Substitutions in a minibinder against a DinB-like protein

The target is a DinB-like domain-containing protein from Chloroflexota.

Target sequence: MSIRGDQDQPSPEEVERYKRVFQAAWMAFDRAVKAAEGRQLRKGPRGGGRELAGILEHVAGADLSYLSSLGWKVKPSSNVDLPEQFDFIRSEILKGIDAAAGGQLPAVGPKGGKKWPLRFFARYATWHVVDHTWEIEDRIL

Starting binder sequence: MSRRRRRRRYYRELIDQLFDAMERGDTDAMEDIIDKLLDIVNDSEFKEELEELAESDDEDMRKIAKSFLKAIKRGDRSQIVRYFIKLFIFQ

Predicted structure:
């Protein structure tokens, strides 16, 4: 019964829903970041209170890691500012979704490890953005 | 379609509405949708389904479902919504 994770060929309608959900999460994230600009963030409970820039770097790095796990190869630029980096990563996420839905990605993940199914990638990556969106919103002083 | 599948279709529709409200920054709409999600988690059929998922062979679903049950028991509104989304968004 649990082999449904191995059947990750979403319909075109589901693929479009993945993209709509990502885009909504990105809009909400950007709104939270804008609201936090110039404001202090309350200290986190235990993991240390990442400053806003640290949260942004974490989310960007995580998205790149998730894309790698999906099997979508990305060459990140180290010399662009963070907003430009997010624009690039988000464009690559949309491309990666299409490639995965079209069966165009390698069978194995990085270093021959486990490749993430598209549905798992979409769930994990969108949840991560939403989680940090609400972290920012909750911590604005 | 089974009763459980019809309920999951409703959850998906609510999550879609929540993301639409999030996208436009409509906090009143978000709170209305969140209230509906909170009503769902108080339903005995929902709790029964969640307990079944907490014993699932799918490790990811099992871990999410267990954390969700803990959030419900604590009455942690914000975590309840986050786990509801995490579990049902693409199911």
């Amino acid at each position: 019964m649990s082999i449904r994770g191995d059947q990750d060929q979403p319909s075109p309608e589901e693929v479009e829903r993945y993209k709509r959900v990502f885009q909504a999460a990105w809009m909400a994230f950007d709104r939270a970041v804008k609201a936090a600009e110039g404001r202090q963030l309350r200290k986190g409970p235990r993991g240390g209170g990442r400053e806003l820039a640290g949260i942004l770097e974490h989310v960007a790095g995580a998205d790149l890691s998730y894309l790698s796990s999906l099997g979508w190869k990305v060459k990140p630029s180290s010399n662009v500012d963070l907003p430009e980096q997010f624009d690039f990563i988000r464009s690559e996420i949309l491309k990666g979704i299409d490639a995965a839905a079209g069966g165009q990605l390698p069978a194995v993940g990085p270093k021959g490890g486990k490749k993430w199914p598209l549905r798992f990638f979409a769930r994990y990556a969108t949840w991560h953005v939403v989680d940090h969106t609400w972290e920012i919103e909750d911590r604005i002083l | 379609m089974s009763r459980r599948r019809r309920r999951r279709r409703y959850y998906r529709e609510l999550i879609d509405q929540l993301f639409d409200a999030m996208e436009r920054g409509d906090t009143d709409a978000m709170e209305d949708i969140i209230d509906k999600l909170l009503d769902i988690v108080n339903d005995s059929e929902f709790k029964e389904e969640l307990e079944e998922l907490a014993e699932s062979d799918d490790e990811d679903m099992r871990k999410i479902a267990k954390s969700f049950l803990k959030a419900i028991k604590r009455g942690d509104r914000s975590q309840i919504v986050r786990y509801f989304i995490k579990l049902f968004i693409f199911q």

Nothing here was measured in a binding experiment; every structure and outcome is a computer prediction.

The first trial changes binder arginine 24 to alanine and isoleucine 89 to tyrosine, and predicted affinity falls sharply. Arg24, in the first helix, only grazed target Arg31, while Ile89, in the terminal loop, lay against target Arg123 and made a backbone hydrogen bond with target Arg17. The variant cannot be placed reliably, so neither substitution can be singled out.

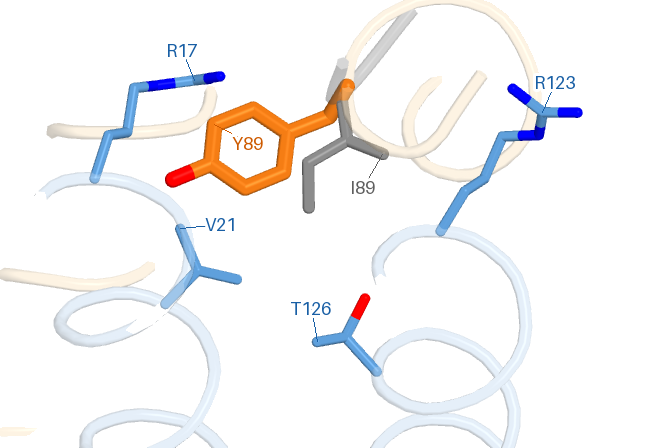
Isoleucine 89 to tyrosine, overlaid on the earlier pose near target Arg17, Val21 and Arg123, with the old side chain gray, the new one orange and target residues blue. These views use one predicted model apiece and draw its polar contacts as dashes; some don't hold up in repeat predictions, and the text doesn't count them.

With aspartate 16 to glutamate and valine 81 to phenylalanine, the binder is predicted to grip far worse. Asp16 formed a salt bridge with target Arg17, and Val81, in the fifth helix, rested on target Trp134. No dependable pose emerges. Both replacements keep the chemistry but add size, so either might disturb a close fit.

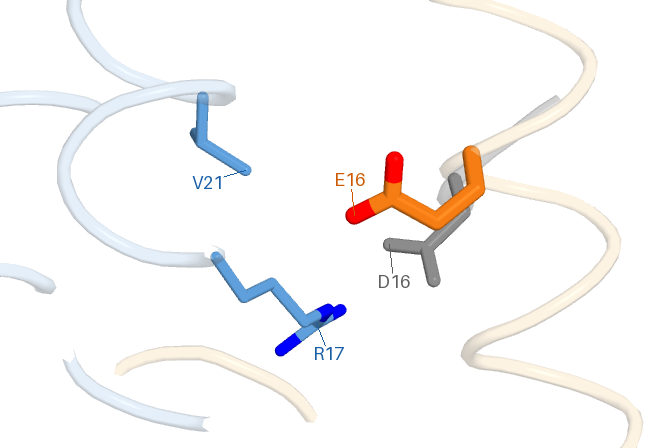
Aspartate 16 to glutamate, overlaid on the earlier pose beside target Arg17 and Val21.

The sequence containing glutamate 23 to tryptophan and arginine 82 to valine is predicted to bind much more loosely. Glu23 lay against target Ala24 and Met27, where an indole may not fit. Arg82 paired with target Asp131 and Asp138, which valine cannot do. The variant's position is uncertain, so both explanations are inferences.

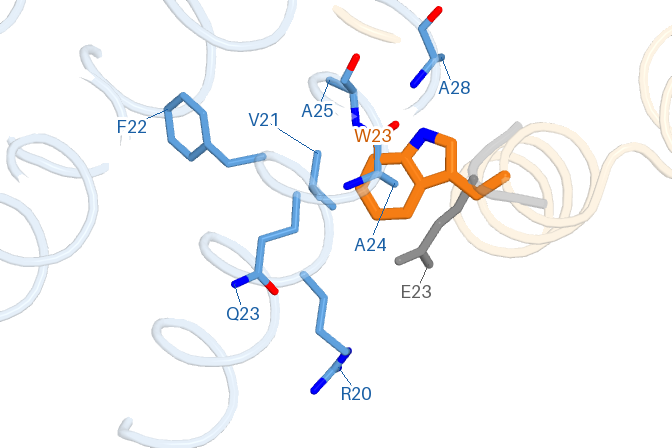
Glutamate 23 to tryptophan, overlaid on the earlier pose near target Val21, Ala24 and Ala28.

After isoleucine 89 to tyrosine and phenylalanine 90 to isoleucine, the modelled interface is far less stable. Phe90 sat among target Tyr18, Val21, Arg119, Ala122 and Arg123, a site suited to a broad nonpolar ring. The trial removes that ring and enlarges its neighbor, leaving no trustworthy pose.

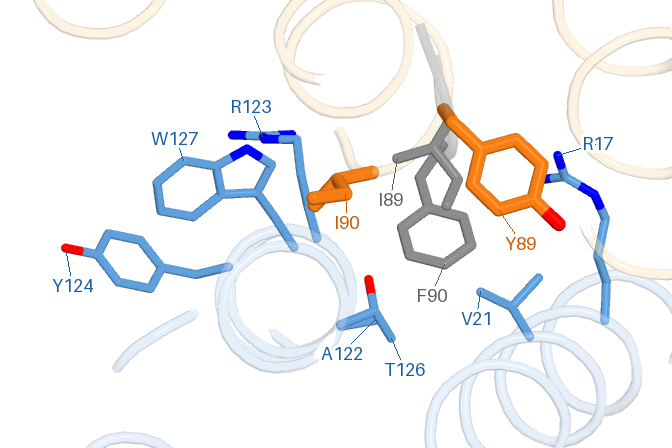
Isoleucine 89 to tyrosine and phenylalanine 90 to isoleucine, overlaid on the earlier pose near target Arg17, Val21 and Arg123.

Aspartate 57 to glutamine with phenylalanine 90 to tyrosine renders the binder much less potent in the prediction. Asp57, in a loop, had no lasting target contact. Tyr90 adds a hydroxyl that may be costly to bury, but the variant finds no clear placement, and the change at 57 could also matter.

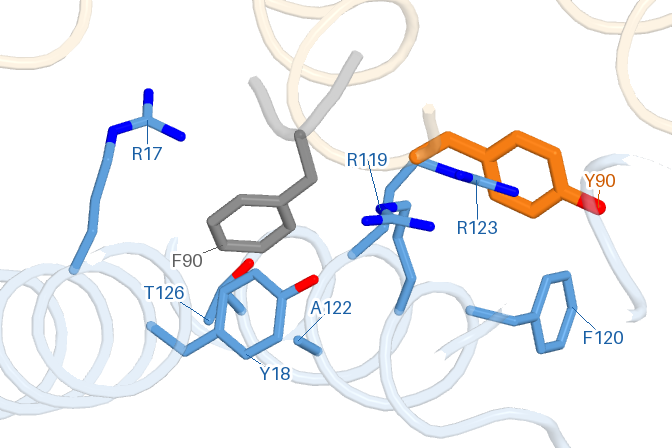
Phenylalanine 90 to tyrosine, overlaid on the earlier pose among target Tyr18, Arg119, Ala122 and Arg123.

Changing arginine 8 to lysine and isoleucine 33 to valine brings a gain in predicted affinity. These positions, in the first and second helices, make no consistent contact with the target before or after, so the contacts do not explain the gain. This variant replaces the starting binder as the working design.

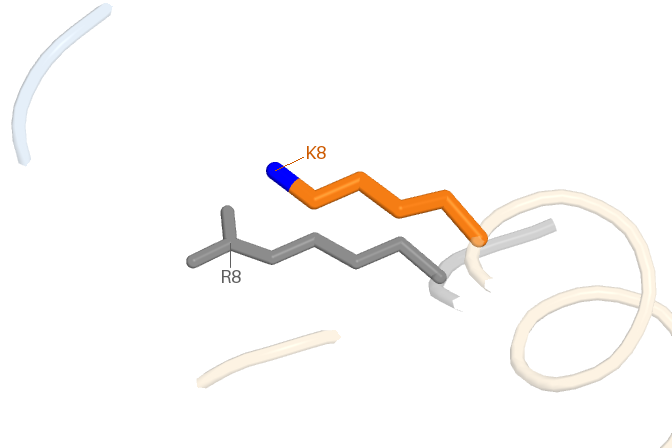
Arginine 8 to lysine, with no target residue near enough to draw.

With asparagine 42 to arginine and phenylalanine 90 to isoleucine, the modelled grip is worse. Position 42 stays clear of the interface. Ile90 keeps target Tyr18, Arg119, Ala122 and Arg123 but no longer reaches Arg17 or Val21. Binder Ile89 picks up target Val21 and new backbone hydrogen bonds form with target Arg123, apparently without making up for the ring. The working design stands.

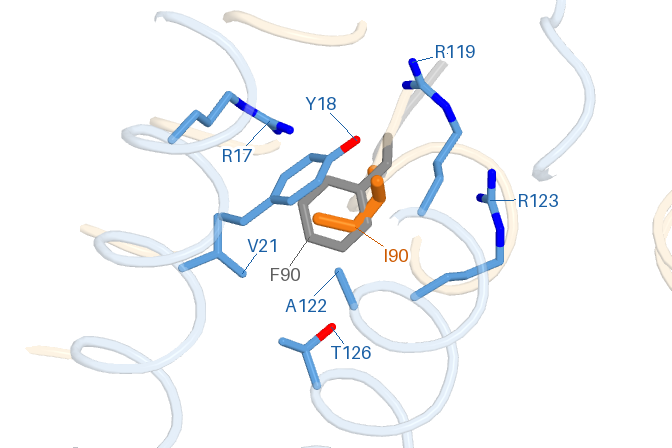
Phenylalanine 90 to isoleucine among target Arg17, Tyr18, Val21 and Arg123.

The sequence containing only isoleucine 89 to tyrosine is expected to bind far more loosely. No convincing pose is found, so this substitution is damaging even without a partner. The backbone bond to target Arg17 needs no particular side chain, which suggests the trouble lies in fitting a large ring where isoleucine met target Arg123.

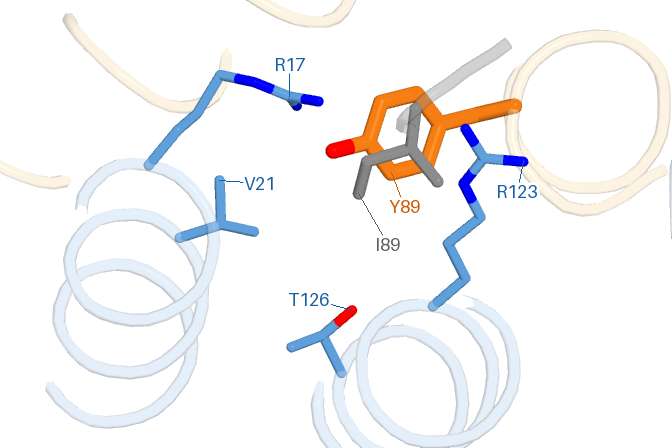
Isoleucine 89 to tyrosine near target Arg17, Val21, Arg123 and Thr126.

After glutamate 23 to glycine and glutamate 48 to alanine, the predicted interface is more stable. Gly23, at the end of the first helix, gives up target Ala24 and Met27 but keeps the backbone hydrogen bond with target Arg31. Position 48, in the third helix, is away from the target. Binder Arg82 gains a salt bridge with target Asp138, while binder Phe19 and Met22 lose some nonpolar contacts. The glutamate at 23 appears dispensable, though the credit cannot be divided. Both substitutions join the working design.

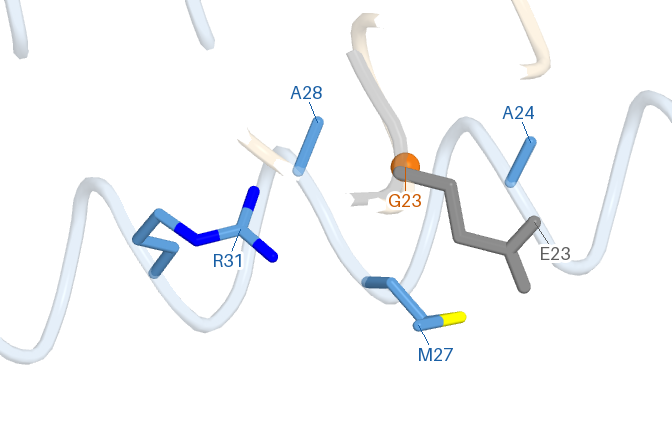
Glutamate 23 to glycine beside target Ala24, Met27 and Arg31.

Aspartate 16 to alanine with phenylalanine 90 to isoleucine makes the binder far less potent, as modelled. Ala16 loses the salt bridge and all steady contact with target Arg17. Ile90 gains target Arg119 but loses Arg17, Val21 and Thr126, and binder Val81 leaves target Trp134. Weakening two holds on target Arg17 together may explain the size of the drop.

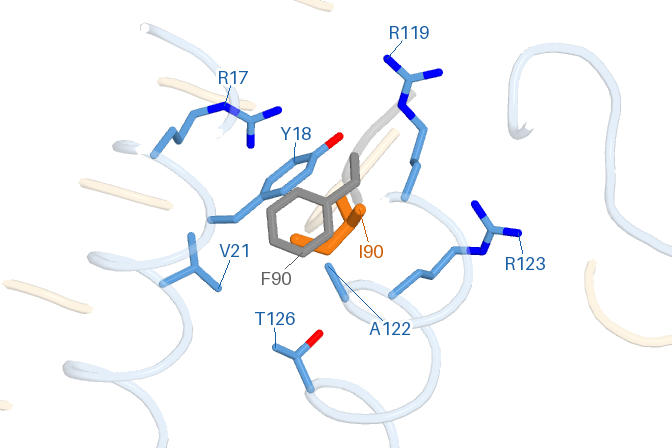
Phenylalanine 90 to isoleucine near target Arg17, Val21, Arg119 and Thr126.

Changing glycine 25 to isoleucine and phenylalanine 90 to alanine gives a large loss of predicted affinity. Gly25 only brushed target Arg31, but its loop may need glycine's flexibility. Alanine would leave most of the ring's site by target Tyr18 and Arg123 empty. With no reliable pose, either could be responsible.

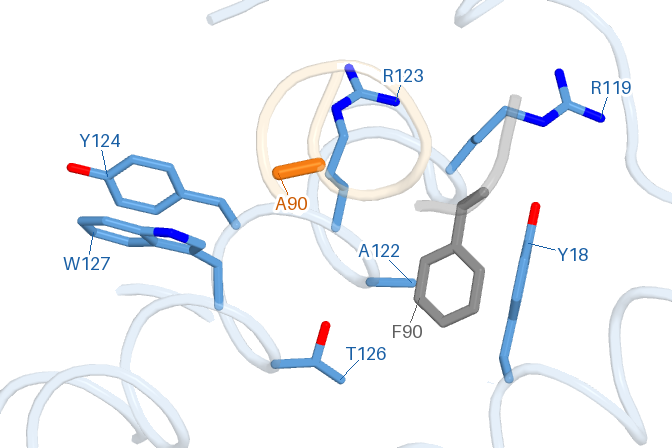
Phenylalanine 90 to alanine, overlaid on the earlier pose near target Tyr18, Ala122 and Arg123.

With lysine 86 to phenylalanine, the binder is predicted to grip better. Lys86, in the fifth helix, touched only target Trp127. Phe86 keeps that contact, adds target Met1, Ile3, Arg123 and Tyr124, and makes a backbone hydrogen bond with Arg123. A neutral ring plausibly suits these aromatic and aliphatic surfaces better than a positive charge near an arginine. Binder Phe19 and Met22 recover their lost contacts, although the bridge from binder Arg82 to target Asp138 goes. Phe86 enters the working design.

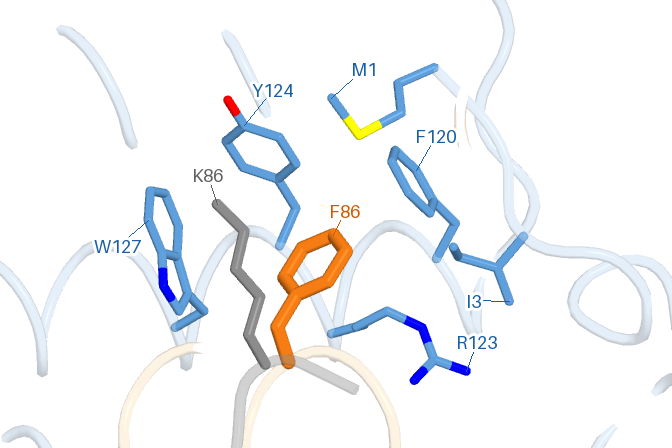
Lysine 86 to phenylalanine among target Met1, Ile3, Arg123, Tyr124 and Trp127.

The sequence containing isoleucine 89 to tyrosine, now alongside Phe86, is predicted to bind more loosely. Tyr89 keeps the backbone bond but leaves target Arg123 to lie against Arg17 and Val21. Binder Asp16 loses its salt bridge with target Arg17, and binder Phe19 loses target Val130. The ring seems to intrude on the aspartate's partner, at a cost that new fifth-helix contacts with target Trp127 and Trp134 do not cover.

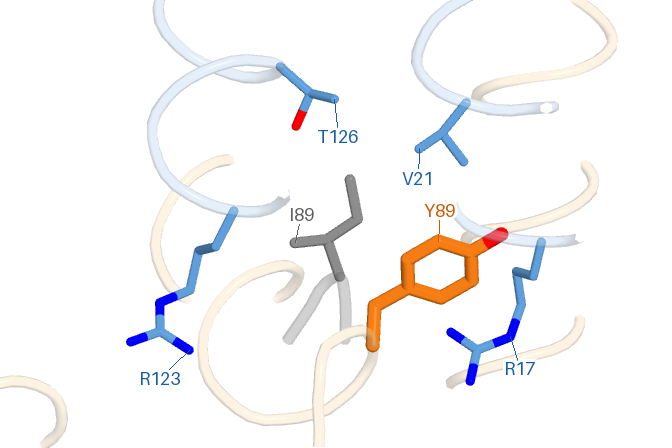
Isoleucine 89 to tyrosine beside target Arg17, Val21 and Arg123.

After phenylalanine 19 to isoleucine and aspartate 60 to glutamate, the computed interface is much less stable. Phe19, in the first helix, spanned target Val21, Ala24 and Val130, whereas Ile19 reaches only Val21. Asp60, in the fourth helix, touched target Met1 and hydrogen-bonded to the backbone of target Ser2; the longer glutamate merely skims Ser2. Binder Phe86 also loses target Met1, so two separate patches suffer.

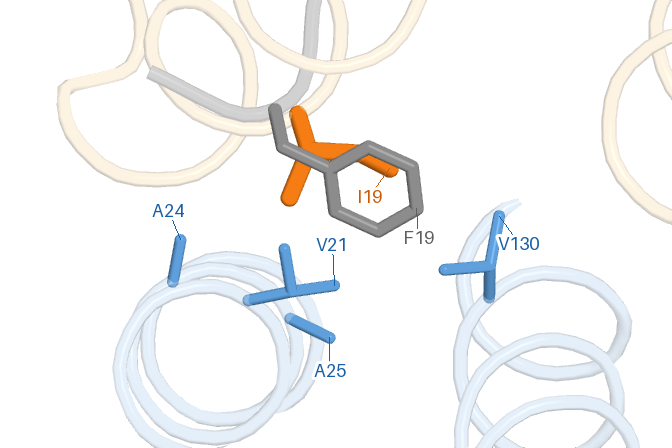
Phenylalanine 19 to isoleucine near target Val21, Ala24 and Val130.

Arginine 12 to leucine with aspartate 20 to leucine leaves the binder far less potent in the prediction. Arg12 lay along target Arg17, which Leu12 hardly reaches, and position 20 has no regular contact either way. Binder Met22 loses target Ala28, and binder Arg82 loses its hydrogen bond to the backbone of target Asp131. These modest changes do not readily explain so large a fall.

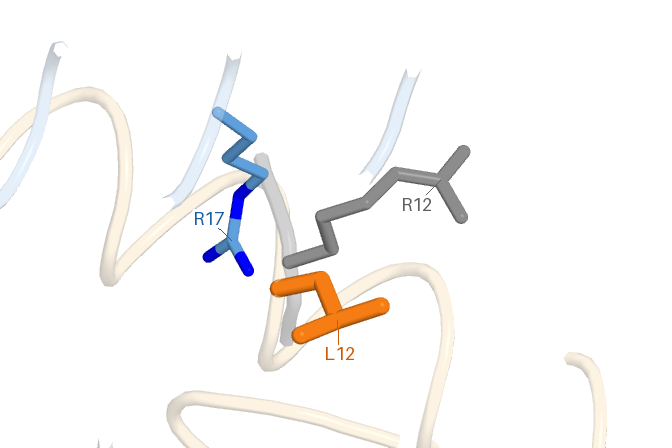
Arginine 12 to leucine beside target Arg17.

Changing phenylalanine 19 to isoleucine alone causes a large drop in predicted affinity. Ile19 holds target Val21 and Ala24 but misses Val130, and binder Asp60 and Arg82 lose their hydrogen bonds to the target backbone. Both Ile19 variants lose Val130, suggesting that the ring's reach is needed to bridge two target helices.

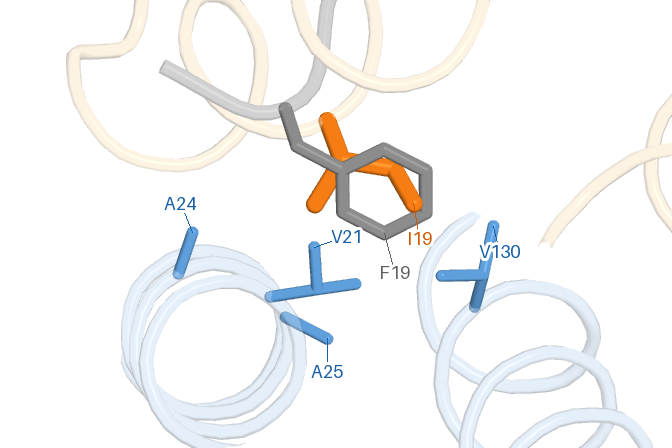
Phenylalanine 19 to isoleucine facing target Val21, Ala24, Ala25 and Val130.

The best design is therefore the working design, with arginine 8 to lysine, glutamate 23 to glycine, isoleucine 33 to valine, glutamate 48 to alanine and lysine 86 to phenylalanine. It is predicted to bind far better than the starting binder, with a confidently modelled interface.

Final binder sequence: MSRRRRRKRYYRELIDQLFDAMGRGDTDAMEDVIDKLLDIVNDSEFKAELEELAESDDEDMRKIAKSFLKAIKRGDRSQIVRYFIFLFIFQ

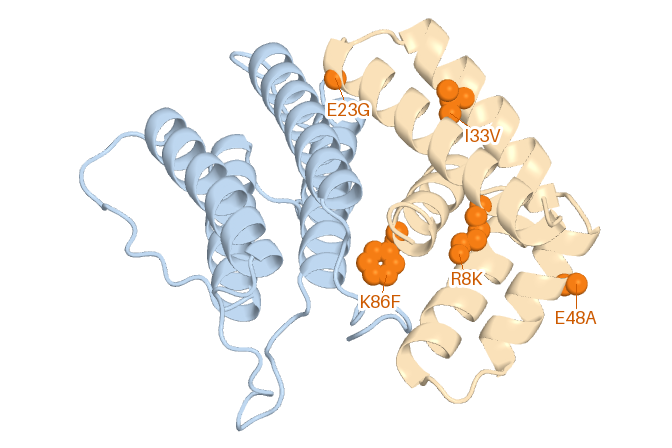
The whole final complex, with the target pale blue, the binder pale orange and the side chains that differ from the start as orange spheres.

Against this target, the predictions favor phenylalanine at three binder positions: 19, spanning target Val21 and Val130; 86, among target Met1, Ile3, Tyr124 and Trp127; and 90, by target Tyr18, Val21 and Arg123. Single substitutions support the first two, while position 90 was only ever changed with a partner. Binder Met22, Val81 and Ile85 add nonpolar cover for target Trp134.

The favored polar contacts, none tested in isolation, are binder Asp16 with target Arg17, binder Arg82 with target Asp131, and binder Asp60 with the backbone of target Ser2. Glycine suffices at binder position 23, whose backbone bonds to target Arg31. The predictions argue against tyrosine in place of isoleucine at 89 and isoleucine at 19 and, less directly, against replacing Phe90 or removing the charges at 16 and 82.